# Substitutions in a nanobody designed against UPF0248 protein YN1551_2990

The target was UPF0248 protein YN1551_2990 from *Saccharolobus islandicus*.

Target sequence: MKIKDAVNMIRWEYREKIDDYVIIIIDRLTENGLKEISFSELDAVDNNYLYLKSEENTVIPLHRVLMIKRKSDNALIWKR

Starting nanobody (VHH), numbered sequentially along the chain: EVQLVESGGGVVQPGGSLRLSCAASGFTVDDSVLYWYRQAAGIERELIASITWFGDTDYVDSVKGRFTISRDNSENTMYLQMNSLRAEDTGLYYCAAFDINLARSLTELYWGQGTLVTVSS

The two are predicted to dock like this:
Amino acid sequence: MKIKDAVNMIRWEYREKIDDYVIIIIDRLTENGLKEISFSELDAVDNNYLYLKSEENTVIPLHRVLMIKRKSDNALIWKR
Amino acid sequence: EVQLVESGGGVVQPGGSLRLSCAASGFTVDDSVLYWYRQAAGIERELIASITWFGDTDYVDSVKGRFTISRDNSENTMYLQMNSLRAEDTGLYYCAAFDINLARSLTELYWGQGTLVTVSS
């Protein structure tokens, strides 16, 4: 399953518990090069980017996405 | 018990080469992001290279073209080939792993104890 389809499936199927799902991306500003983004911060996804609800209109290339996890049970939902 | 053990450090002249190894036990590296960090005296530990489970690598600018991270999943080991070494490369080199199945937070890394690299003429 492609990352865009996985993101959209989660937003549809788990919309009532969306705060429980996170996207892990590569981010050089962090100590271990990883950053967590809550699905609640996500505005949209297309074939190439995640779009965040931030005031800065943050855009994250999909190729930086490593995995999706559910926080409540540490389940791995999707990985590259 | 999870363990990472570095080896291959030593004393080398400027322009020389070293190959560091990091052997993992207690987990398989197949589903890990693997890292090399270094720490010079008086400086915070710095991430210098990473490799994902699907083979993507990344490097800090100061080592690009000189250092190569690699992994050998069959030996449960990763490597850092260091070429064209400079005095500023001197420091304690650590391997680390983020296991995507076991980690419960992004800061939960497994760490080695470090191996010393000294570049001096």
């Amino acid at each position: 399953m492609k990352i865009k389809d996985a993101v959209n499936m989660i937003r549809w199927e788990y919309r009532e518990k969306i705060d429980d799902y996170v996207i892990i991306i590569i981010d050089r500003l962090t100590e271990n090069g990883l950053k967590e983004i809550s699905f609640s911060e996500l505005d949209a996804v297309d074939n190439n980017y995640l779009y965040l609800k931030s005031e800065e209109n943050t855009v994250i290339p999909l190729h930086r996405v490593l995995m999706i996890k559910r926080k409540s049970d540490n389940a791995l939902i999707w990985k590259r | 018990e999870v363990q990472l053990v570095e080896s291959g450090g030593g004393v080398v002249q400027p322009g020389g080469s070293l190959r560091l190894s990091c052997a993992a036990s207690g987990f398989t590296v197949d589903d890990s992001v693997l890292y090399w960090y270094r720490q010079a005296a008086g400086i915070e530990r710095e991430l210098i290279a990473s490799i994902t489970w699907f083979g993507d690598t990344d490097y800090v600018d100061s080592v690009k073209g000189r250092f190569t991270i690699s992994r050998d999943n069959s030996e449960n080991t990763m490597y850092l080939q260091m070429n064209s070494l400079r005095a500023e490369d001197t420091g304690l080199y650590y391997c680390a792993a983020f296991d995507i199945n076991l980690a419960r937070s992004l800061t939960e890394l497994y760490w080695g104890q470090g191996t010393l690299v000294t570049v001096s003429s």

All structures and binding effects described here were predicted by computation, and none was measured experimentally.

## Trial 1. L106I

With L106I, predicted binding improved over the starting design, and the variant became the current lead. Like leucine, isoleucine at this CDR3 position lay against target I24, L34, K35 and E36, with a backbone hydrogen bond to target N32. The unchanged contacts did not explain the gain, although a β-branched side chain may have fitted this strand surface better.

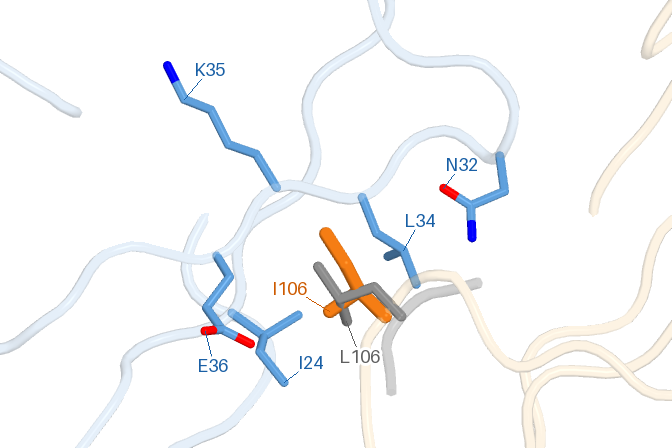
Binder L106I with target I24, N32, L34, K35 and E36, showing the old side chain in gray, the new one in orange and target residues in blue. The close-ups each come from a single predicted structure, whose polar contacts are dashed; the text goes by what most predictions agree on, which may be fewer bonds.

## Trial 2. N101E

The predicted effect of N101E was essentially nil, and the current lead was retained. In CDR3, glutamate kept asparagine's backbone hydrogen bond to target N74, added one to target K69 and touched target L76, to no evident benefit.

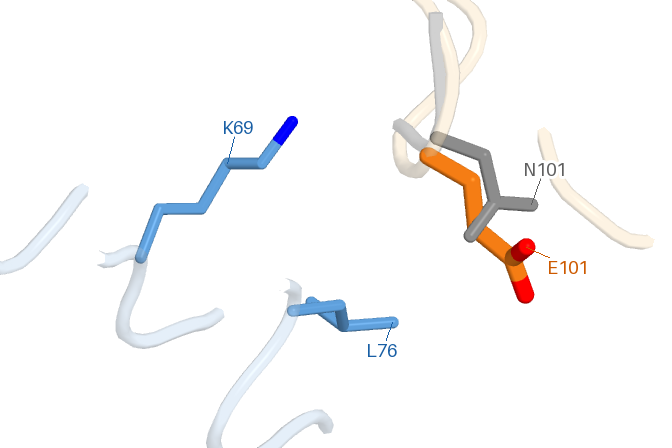
Binder N101E beside target K69 and L76.

## Trial 3. W53F

W53F on the binder left modelled binding about level with the current lead and was not kept. The CDR2 tryptophan had contacted target L66, M67 and K79 and hydrogen-bonded to the backbone of target R80. Phenylalanine cannot donate that bond but rested against target L66, K79 and R80, suggesting that a nonpolar aromatic ring was sufficient.

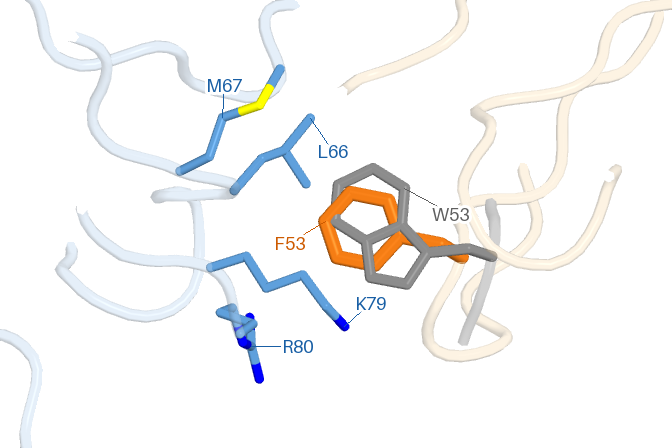
Binder W53F with target L66, M67, K79 and R80.

## Trial 4. F54Y

Evaluation of F54Y suggested unchanged predicted binding, so the current lead stood. Either ring at this CDR2 position lay against target L66 and R80, and the added hydroxyl found no hydrogen-bond partner on the target.

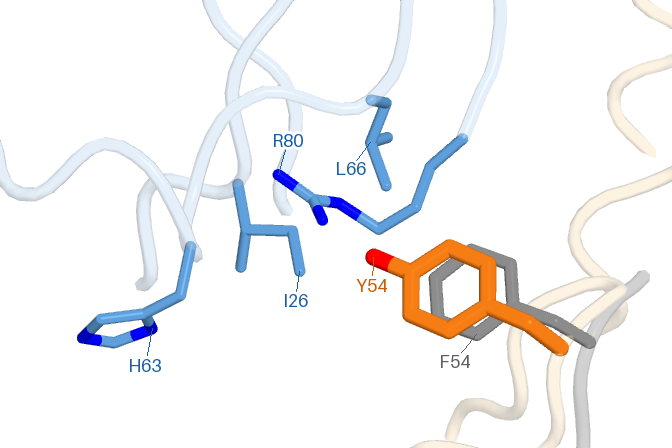
Binder F54Y near target I26, H63, L66 and R80.

## Trial 5. N101H

The model predicted that N101H strengthened the interface, and the substitution was carried forward. Histidine made the same backbone hydrogen bond to target N74 as asparagine, so the contacts offered no explanation for the improvement.

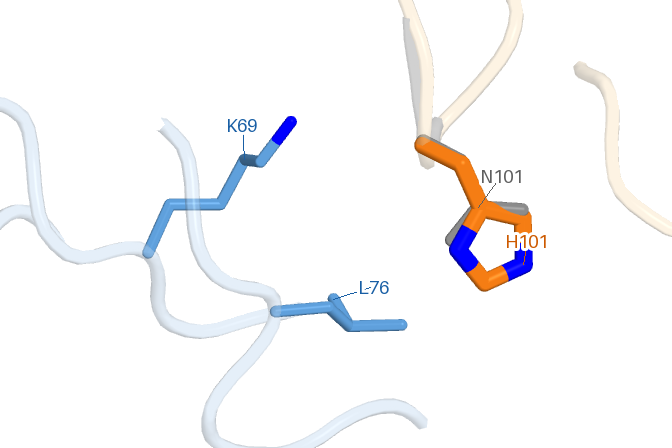
Binder N101H beside target K69 and L76.

## Trial 6. I106V

With I106V, computed binding improved slightly, and this variant became the current lead. Valine kept the hydrophobic contacts with target I24 and L34 and the backbone bond to target N32, while drawing away from target K35 and E36. Binder W53 also gained contact with target K79. A short β-branched side chain was apparently enough to cover the nonpolar part of this patch.

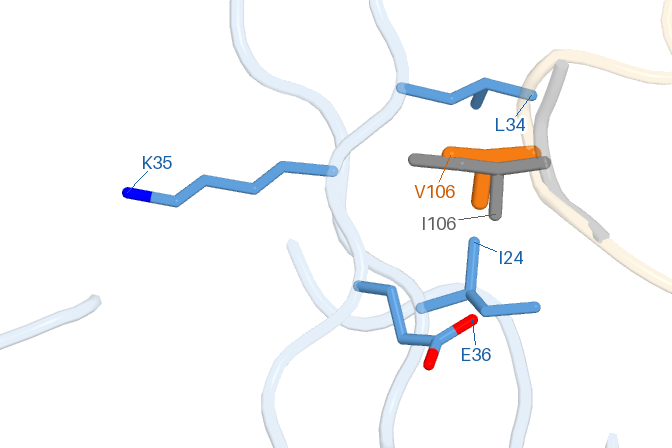
Binder I106V with target I24, L34, K35 and E36.

## Trial 7. I100V

The effect of I100V was a slight rise in predicted binding, and it was incorporated into the current lead. The shorter CDR3 side chain no longer reached target L76, but contact with target M67 and K79 and the backbone bond to target K69 persisted. Binder D31 gained a salt bridge to target K79, possibly because reduced bulk let the lysine settle nearer the aspartate.

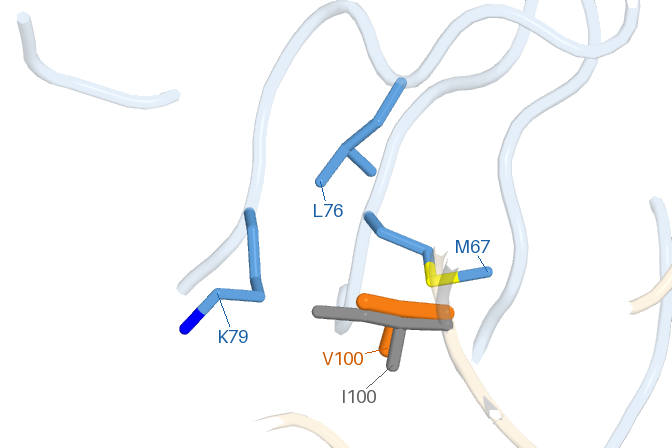
Binder I100V with target M67, L76 and K79.

## Trial 8. V106I

V106I on the binder probably lowered predicted binding, and valine was retained. In the current lead, valine touched target I24, L34 and E36, and isoleucine extended this to K35. Elsewhere, binder W53 met target M67, while binder D58 and K64 drew close to target R28. Repulsion between that lysine and arginine may have contributed, and the direction agreed with trial 6.

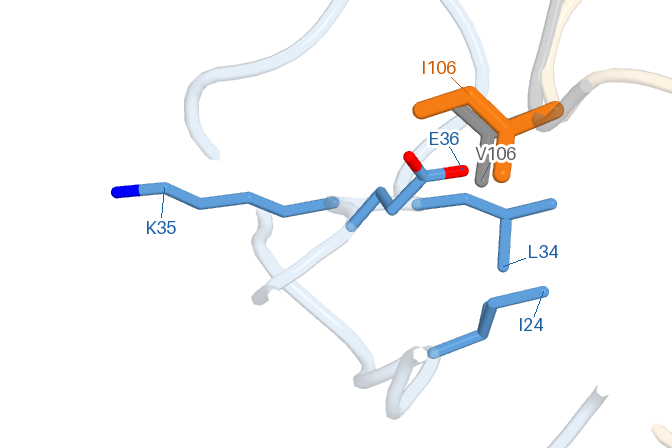
Binder V106I with target I24, L34, K35 and E36.

## Trial 9. D30W

Assessment of D30W indicated about the same modelled binding, and it was not adopted. The CDR1 aspartate had only grazed target K79, and tryptophan made no lasting contact with the target. The position seemed too peripheral to make use of a large hydrophobic ring.

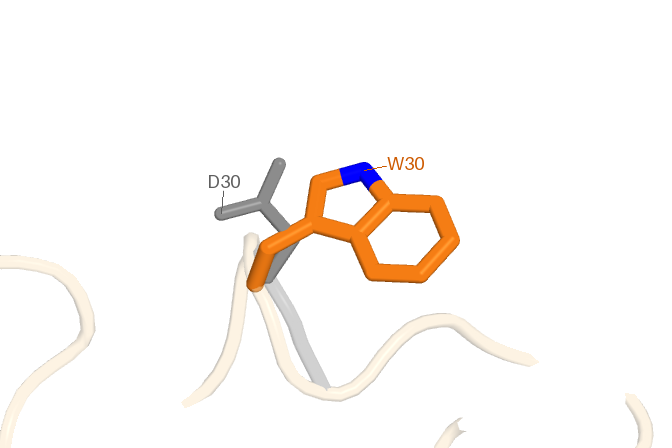
Binder D30W, with no target residue near enough to be drawn.

## Trial 10. W53Y

According to the model, W53Y weakened the interface, so tryptophan stayed. Tyrosine touched target M67 and K79 and hydrogen-bonded to the backbone of target L66, giving up tryptophan's packing against that leucine and its bond to target R80. Binder K64 also approached the like-charged target R28. Because phenylalanine had been tolerated, the hydroxyl may have pulled the ring into a less favorable position.

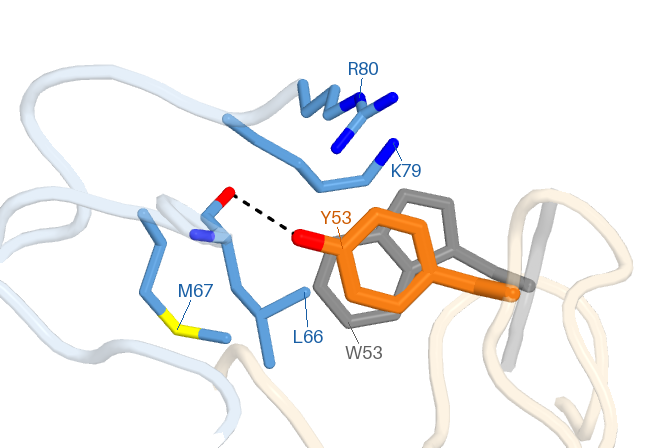
Binder W53Y with target L66, M67, K79 and R80.

## Trial 11. H101R

With H101R, predicted binding held steady, and the current lead kept histidine. Arginine preserved the backbone bond to target N74, lost that to target K69 and leaned on target L76, while binder W53 picked up target M67. As with glutamate earlier, reaching that leucine brought no apparent net advantage.

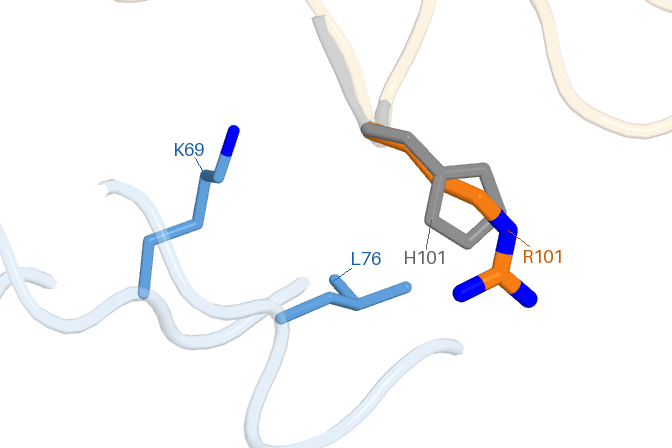
Binder H101R beside target K69 and L76.

## Trial 12. V106Y

Relative to the current lead, V106Y reduced computed binding and was set aside. Tyrosine retained valine's contacts and added target K35. Other contacts formed, including a hydrogen bond from binder Y37 to the backbone of target E31, but binder V100 lost touch with target K79 and binder L102 lost its backbone bond to target N74. The bulky ring may have displaced the neighboring stretch of CDR3.

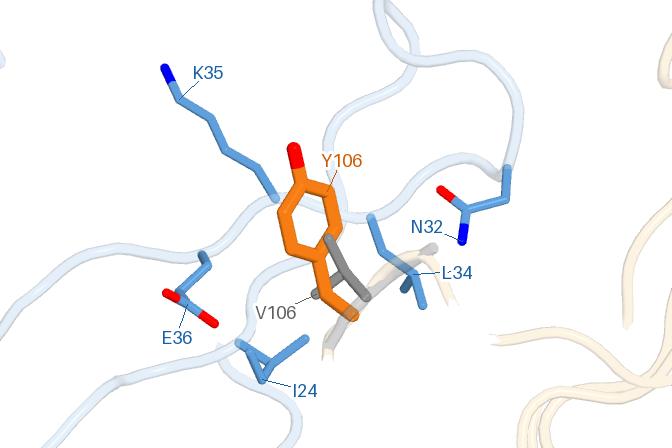
Binder V106Y with target I24, N32, L34, K35 and E36.

## Trial 13. W53Q

W53Q on the binder put predicted binding far below that of the current lead and was rejected. Glutamine merely brushed target M67, forfeiting tryptophan's contacts with target L66, K79 and R80. Binder V100 and L102 also lost contacts with target K79 and N74, respectively. New interactions, including a salt bridge between binder D56 and target R80, apparently could not replace the aromatic packing.

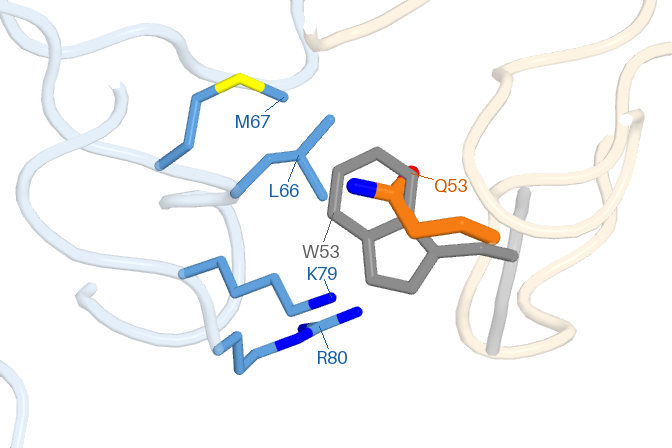
Binder W53Q with target L66, M67, K79 and R80.

## Trial 14. Y35S

Evaluation of Y35S pointed to little change in expected binding, and tyrosine remained. The CDR1 tyrosine had rested on target N32 and hydrogen-bonded to its backbone, whereas serine made no stable target contact. Binder L102 and V106 also lost backbone bonds to the target. A new hydrogen bond from binder framework residue Y37 to target N32 may have helped offset these losses.

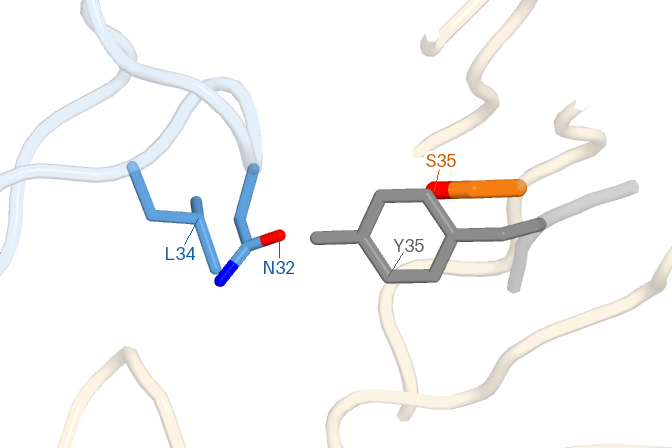
Binder Y35S near target N32 and L34.

## Trial 15. V100F

The model predicted that V100F greatly weakened the interface, and valine was kept. Phenylalanine maintained valine's contacts and reached target L76. However, target K79 lost both its salt bridge with binder D31 and its contact with binder W53, and the backbone bond from binder L102 to target N74 disappeared. The ring probably crowded the site, consistent with the slight preference for valine over isoleucine.

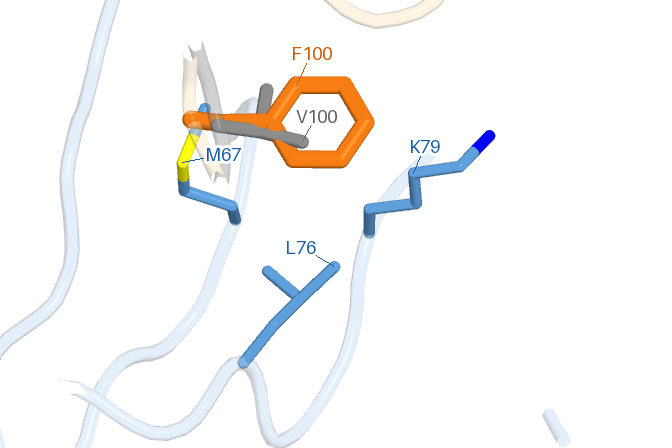
Binder V100F with target M67, L76 and K79.

## Trial 16. D58E

With D58E, modelled binding was about the same, and the current lead was unchanged. Both acids at this CDR2 position formed a salt bridge with target R28, and binder W53 additionally touched target M67 in the variant. The flexible arginine presumably accommodated the extra methylene group.

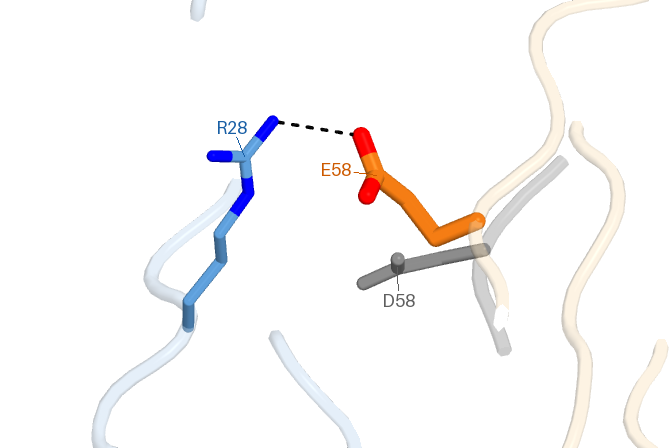
Binder D58E beside target R28.

## Trial 17. W53D

The effect of W53D was a large fall in predicted binding, and it was not carried forward. Aspartate formed a salt bridge with target K79, but binder D31 lost its own bridge to that lysine. Tryptophan's packing against target L66 and K79 and its bond to target R80 were also gone. The variant thus appeared to swap one ion pair for another while sacrificing a broad nonpolar contact.

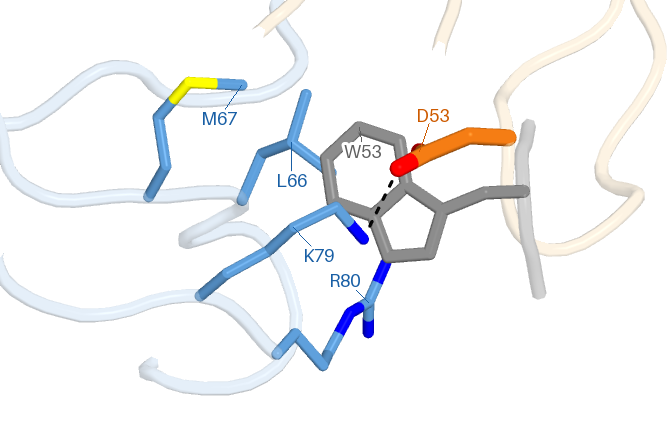
Binder W53D with target L66, M67, K79 and R80.

## Final design and predicted preferences of the target

The best design carried I100V+N101H+L106V relative to the start. It was predicted to bind far better than the starting nanobody, and its interface was modelled with confidence.

Final sequence: EVQLVESGGGVVQPGGSLRLSCAASGFTVDDSVLYWYRQAAGIERELIASITWFGDTDYVDSVKGRFTISRDNSENTMYLQMNSLRAEDTGLYYCAAFDVHLARSVTELYWGQGTLVTVSS

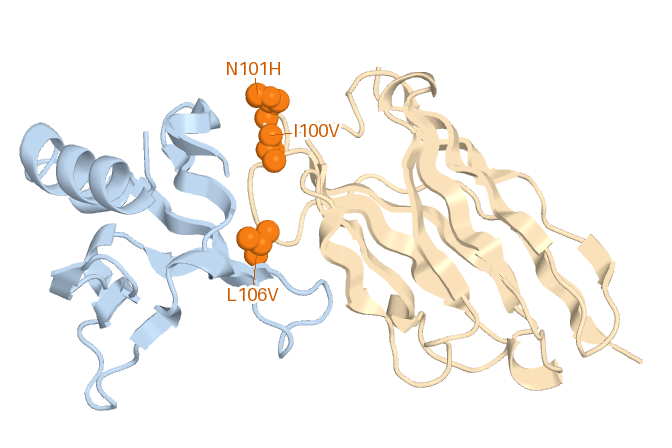
The whole final complex, with the target in pale blue, the binder in pale orange and the side chains changed by I100V+N101H+L106V as orange spheres.

The predictions favored a nonpolar aromatic ring at binder position 53, either tryptophan or phenylalanine, set against target L66 and K79. In CDR3 they favored compact β-branched side chains, with valine slightly ahead of isoleucine both at position 100, facing target M67 and K79, and at position 106, facing target I24 and L34. The backbone of binder residues 100 to 103 hydrogen-bonded to target K69 and N74. Within that stretch, histidine at 101 was preferred to asparagine for reasons that remained unclear, and arginine did about as well as histidine.

Supporting contacts included binder F54 against target L66 and R80, binder F98 against target L34 and M67, and salt bridges from binder D31 and D58 to target K79 and R28, respectively. No trial removed these rings or charges, so their necessity was untested. The binder substitutions D30W, Y35S, F54Y and D58E were tolerated without gain. The predictions argued against tyrosine at binder positions 53 and 106, and most strongly against glutamine or aspartate at 53 and the bulk of phenylalanine at 100.